The target was a DUF1203 domain-containing protein.

Target sequence: MKTSTFRIVPLSTEVAERARRAVEAGAADHAVVIADSPTGYPCRHCLRFAKAGERMILFPYAAIPAGHAYSESGPIFVHADACERYSATREYPHELRNGRAFRAYNARYDMIDAEVANGSEPEAIVEKLLQNPETVFVDARNVTRGCYTFRVQRA

Starting minibinder: SLDEILSRYARRPEFGKDRERAARDLRDPDAAAGLAFELAGRIRAEGVDVTAIQVFEFLKRQAAELARQ

The two are predicted to dock like this:
């Protein structure tokens, strides 16, 4: 059995807990929505799709700090109720194989490469992007609107 | 009303003519959220006070309406 050459970096528990507190405080840019489809509500903390009926928080998140050409803030989902952070970090998340675009960044947050899974396995794409020594991390994003999903680094 | 404003935006060519893109986005709530944030920003730039959540819920209703056709 081969060990992957990458490590998955899910949204931190600190960010997920901050979003939950912001909902409790009534923040106008946070909302609880109820998952109503099996594949439409990926939690960025546990990296699983919410089951129908689960409460999700929709809120803005910026994975790239402000001040860079590809900085953006956009909506993401996390479970409103506490969930465990995805822990199998040497394995690509099984539920998120489809519908992701991958963006490679250097230490200055320049986007130096990008790929879409088009018939290729997502593991192979991520490993290829990480082969460039200038790449510091790869972000996986929703393929159409680019909503941040998770980060990948070298193991 | 907010529903009337959002309905006018839904009839604009840049929204209504790209039906395949809209149908794809509306079938994926994760992508629909991204569209909602973009549209809310454009609508607010025209001086209308809306939130991305209000637009998101409107888009979900639009998806349900389209599925019935």
């Amino acid at each position: 059995m081969k060990t992957s050459t990458f490590r998955i970096v899910p949204l931190s528990t600190e960010v997920a807990e901050r979003a939950r507190r912001a909902v409790e405080a009534g923040a106008a840019d946070h909302a609880v929505v109820i998952a109503d489809s099996p594949t439409g509500y990926p939690c960025r903390h546990c990296l699983r799709f919410a089951k129908a009926g689960e409460r999700m928080i929709l809120f803005p998140y910026a994975a790239i700090p402000a001040g860079h050409a590809y900085s953006e803030s956009g909506p993401i989902f996390v479970h409103a109720d506490a969930c465990e952070r995805y822990s199998a970090t040497r394995e690509y998340p099984h539920e998120l194989r489809n519908g992701r675009a991958f963006r490679a960044y250097n230490a200055r947050y320049d986007m130096i490469d990008a790929e879409v899974a088009n018939g290729s396995e997502p593991e192979a794409i991520v490993e290829k992007l990480l082969q460039n020594p200038e790449t510091v991390f790869v972000d996986a994003r929703n393929v159409t609107r680019g909503c941040y999903t998770f980060r990948v680094q070298r193991a | 009303s907010l529903d009337e404003i959002l309905s006018r935006y839904a009839r604009r060519p840049e929204f209504g003519k790209d039906r395949e893109r809209a149908a794809r986005d509306l079938r994926d709530p994760d992508a629909a959220a991204g569209l909602a944030f973009e549209l809310a920003g454009r609508i607010r730039a025209e001086g209308v006070d809306v939130t991305a959540i209000q637009v998101f819920e409107f888009l979900k209703r639009q998806a349900a309406e389209l599925a019935r056709q």

Nothing here was measured: all structures and outcomes are computed predictions.

The first mutant combined R21W and R24L in binder helix 2 with P29Y and E38D in helix 3. P29 had rested against target G40 and Y41, R24 and E38 had grazed target T144 and R145 respectively, and R21 had no steady partner. Predicted binding was looser than for the starting design. No reliable pose emerged, and the loss could not be assigned to any one substitution.

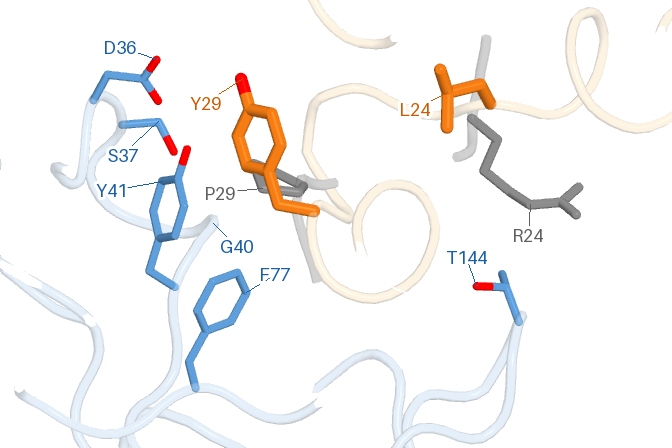
P29Y and R24L near target G40, Y41 and T144, with old side chains gray, new ones orange and target residues blue. Here and below, any dashes link polar atoms that lie close in one sampled model; the text goes by what most predictions agree on, which may be fewer bonds.

D30L replaced a helix 3 aspartate that touched target P42, formed a salt bridge with R44, and hydrogen-bonded to N142 and, backbone to backbone, G40. Adding it was expected to make binding far weaker. The model could not place the binder confidently, plausibly because leucine offers neither charge nor side-chain hydrogen bonds to this polar site.

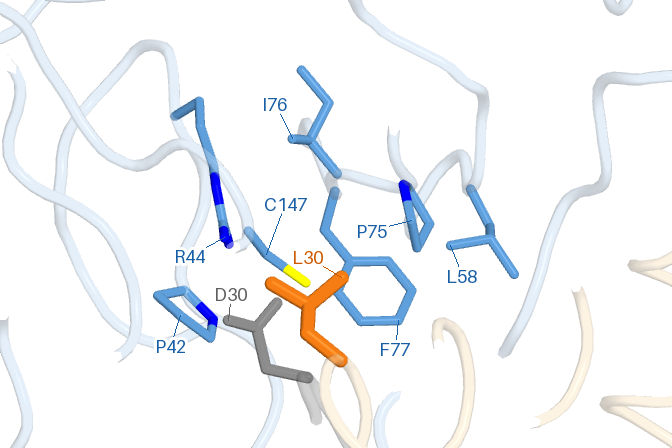
D30L beside target P42, R44 and F77.

Next came P29S, at the proline against target G40 and Y41, with E57D, at a helix 4 glutamate that brushed target V33. Introducing them gave a predicted decline in binding. The pose was uncertain. Losing the proline ring may have cost packing, though E57D was not tested separately.

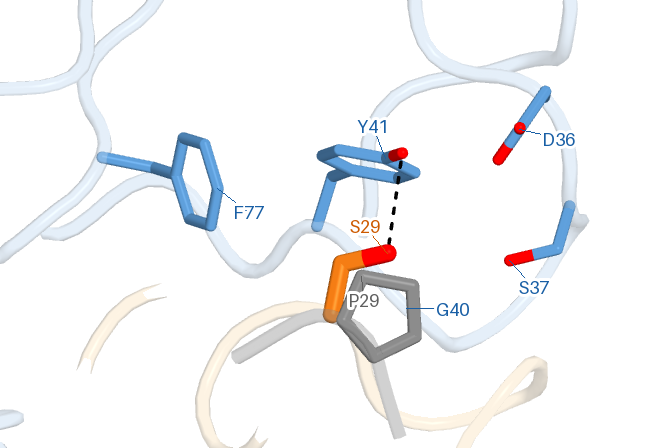
P29S with target G40 and Y41.

P29H changed that same proline alone. Modelled with the target, this mutant seemed a much weaker binder. It had no dependable pose, suggesting that the compact, rigid ring suited both the start of helix 3 and the surface at target G40 and Y41.

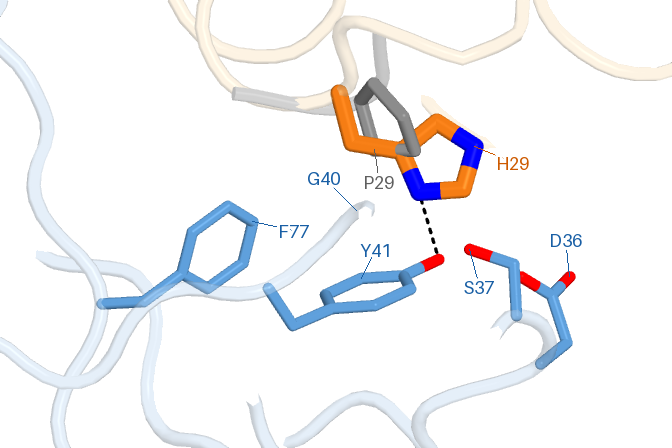
P29H with target G40 and Y41.

R24E reversed the charge of the helix 2 arginine that grazed target T144. Per the model, it probably enhanced recognition, and this mutant became the incumbent. E24 had no steady partner, so direct contacts did not explain the gain. Less repulsion from target R145 was one possibility.

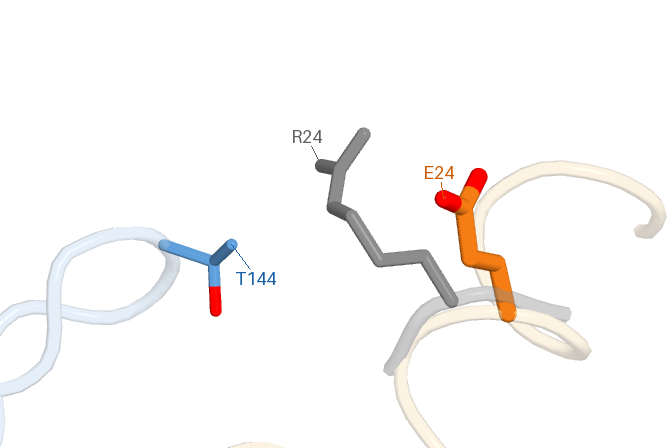
R24E near target T144.

F56K put lysine in place of a helix 4 phenylalanine lying against target V33. The mutant was predicted to bind more loosely than the incumbent. K56 only skimmed target L58, and a charged side chain was presumably poor cover for this hydrophobic patch.

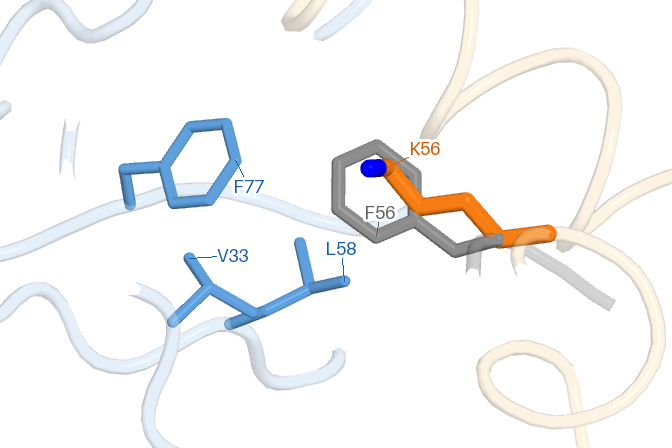
F56K among target V33, L58 and F77.

D28S, G34M, F37L and I53F came together. Binder loop residue D28 had hydrogen-bonded to target N142. In helix 3, G34 had lightly touched target P75, R145 and C147, while F37 lay on target F59, P60 and P75. I53 in helix 4 had met target A31. Adding the set was expected to weaken binding greatly. No convincing pose remained, and crowding, lost packing or a lost hydrogen bond could each have contributed.

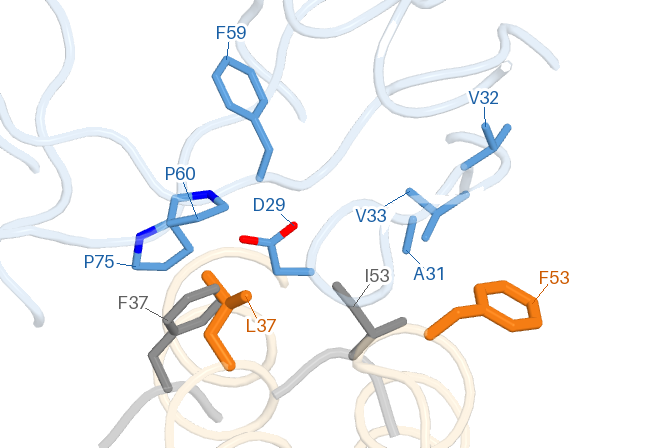
F37L and I53F with target A31, F59, P60 and P75.

D30S revisited the aspartate, which in the incumbent paired with target R100 as well as R44, alongside its G40, P42 and N142 contacts. Introducing serine brought a computed decline in binding. The binder's placement was again unreliable. Since neither leucine nor a small polar residue could stand in, the negative charge probably mattered.

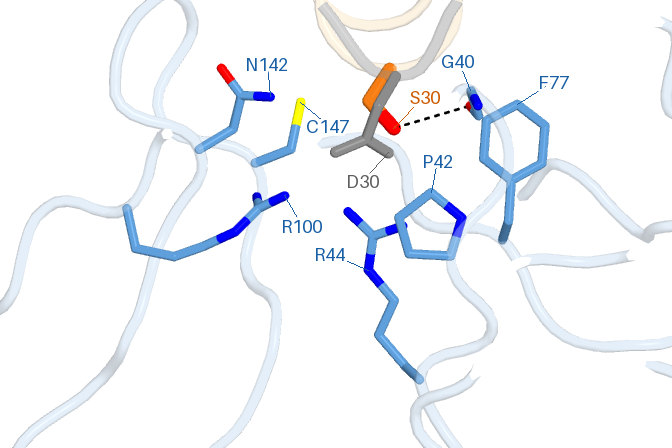
D30S with target R44, R100 and N142.

I53V shortened the helix 4 residue resting on target A31. In the modelled complex it seemed no different as a binder, and I53 stayed. Valine touched target A31 and V33, so either branched hydrophobic side chain apparently sufficed.

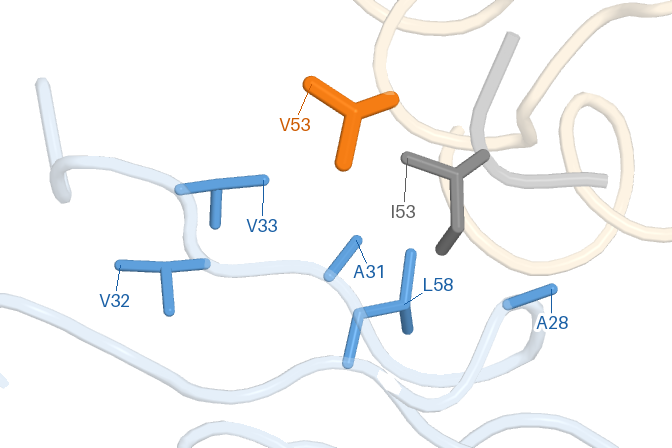
I53V beside target A31 and V33.

G34I added a side chain where helix 3 just reached target P75, R145 and C147. According to the model, it probably impaired recognition severely. No trustworthy pose was found. The helix likely approached the target too closely here to leave room for isoleucine.

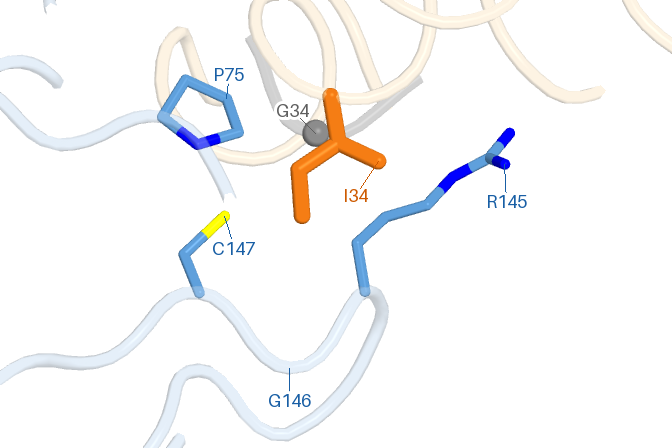
G34I facing target P75, R145 and C147.

D25Y replaced the helix 2 aspartate that formed a salt bridge with target R145. Predicted binding was tighter than the incumbent's, and the substitution was kept alongside R24E. Y25 lay against target D36 and hydrogen-bonded to it and to target Y41. Binder E24 now paired with target R145, and binder F56 reached target F77. Binder K60 traded its salt bridge with target D36 for a hydrogen bond to the target's I34 backbone. Tyrosine's reach and hydroxyl seemingly extended the interface while E24 took over the old charge pairing.

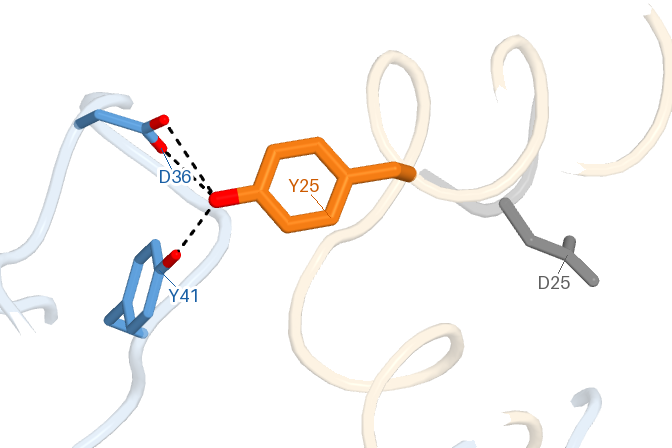
D25Y near target D36 and Y41, with the old binder laid onto the new pose.

A33L and K60E were tried as a pair. A33 in helix 3 had nestled against target L58, P75 and F77, and K60 in helix 4 had contacted target I34 and D36. Adding both was expected to make binding much weaker. The model settled on no clear pose. Leucine may have overfilled a snug site, glutamate may have repelled target D36, or both.

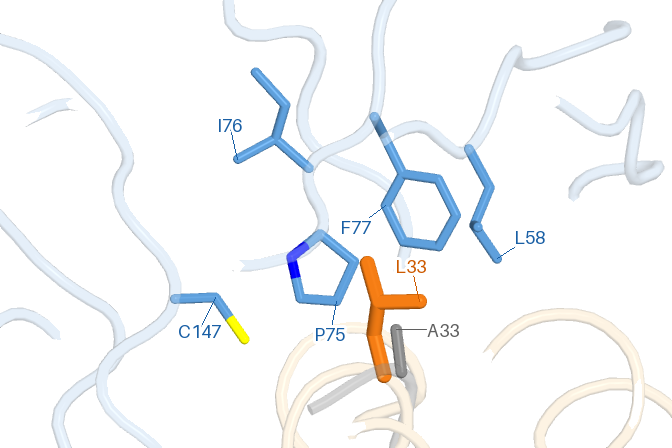
A33L among target L58, P75 and F77.

Another mutant carried S7A in helix 1, F15P in a loop, and A52F and E57F in helix 4. E57 had brushed target V33, and the others had no steady contact. Introducing them yielded a predicted improvement, and all were carried forward. F52 spread across target D29, L58, F59, P60 and P75, while F57 covered target V33. Binder I53 gained target D29 and H30, binder F56 lost a contact with target Y41, and binder K60 returned from the I34 backbone to its D36 salt bridge. Added hydrophobic burial was a plausible cause, though this mutant alone could not establish it.

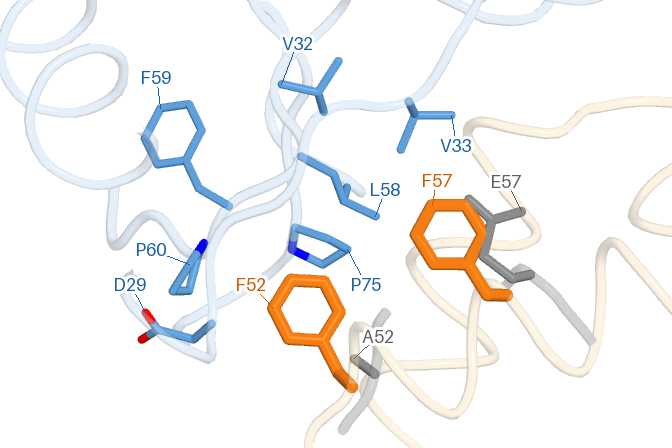
A52F and E57F with target V33, L58, F59, P60 and P75.

F52H swapped the new ring lying across target D29, L58, F59, P60 and P75 for a more polar one. The modelled mutant seemed about as good a binder, and F52 was retained. H52 touched target D29 and F59 and hydrogen-bonded to the D29 backbone, which perhaps offset the reduced packing.

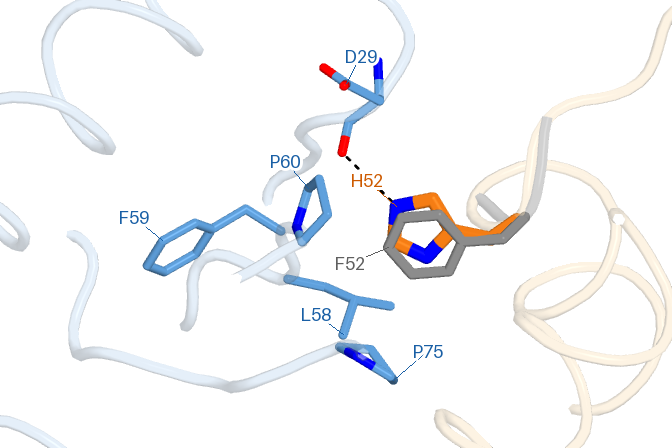
F52H near target D29, F59 and P60.

D28N and P29L altered the binder's loop aspartate, bonded to target N142, and the adjacent proline, set against target G40 and Y41. Per the model, they probably impaired recognition badly. Both new residues kept those contacts, but binder E24 lost its salt bridge with target R145, and Y25 its hydrogen bonds to target D36 and Y41. A changed entry into helix 3 may have shifted helix 2, although neither substitution was isolated.

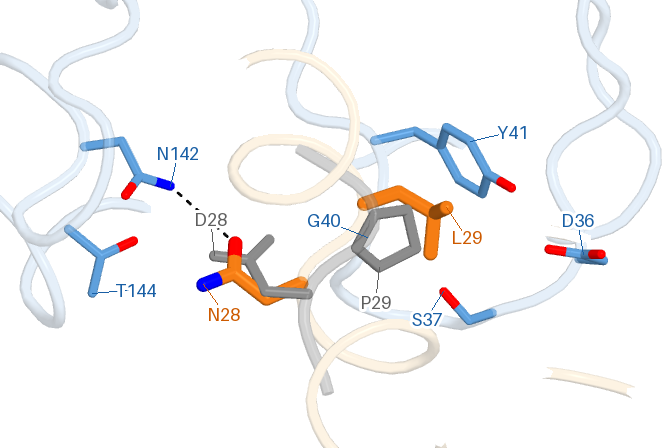
P29L and D28N with target G40, Y41 and N142.

A7S and P15F restored the starting residues in binder helix 1 and the loop, where neither A7 nor P15 had a steady target partner. The mutant was predicted to bind more tightly than the incumbent and replaced it. S7 and F15 made no steady contacts either, so the interface offered no explanation. Removing the proline might have eased the loop's geometry.

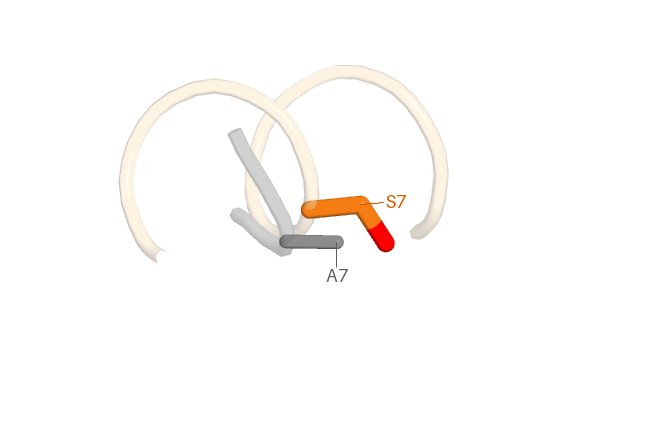
A7S, with no target residue close enough to be drawn.

That mutant was the best overall, with far better predicted binding than the start. It carried R24E, D25Y, A52F and E57F. With positions 7 and 15 restored, its advantage over the R24E/D25Y design belonged to A52F and E57F as a pair.

Final sequence: SLDEILSRYARRPEFGKDRERAAEYLRDPDAAAGLAFELAGRIRAEGVDVTFIQVFFFLKRQAAELARQ

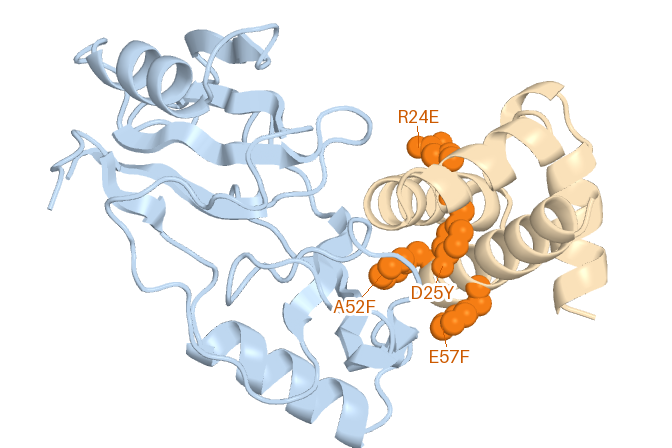
The final complex, with the target pale blue, the binder pale orange and side chains that differ from the start as orange spheres.

Against this target, the predictions favored a binder anchored by aspartate at 30, facing target R44 and N142, with proline at 29 against target G40 and Y41. Binder D28 also bonded to N142, though it was never changed alone. In helix 2, they favored glutamate at 24 for target R145 and tyrosine at 25 for target D36 and Y41.

The preferred helix 3 stayed small near target P75, with glycine at 34 and, less certainly, alanine at 33, next to the packing ring of F37. Helix 4 did best covering the target's hydrophobic strands, with phenylalanine or histidine at 52, isoleucine or valine at 53, and phenylalanines at 56 and 57, while K60 paired with target D36. The predictions argued against removing the charge at binder position 30, replacing the proline at 29, adding bulk at 34, or putting lysine at 56.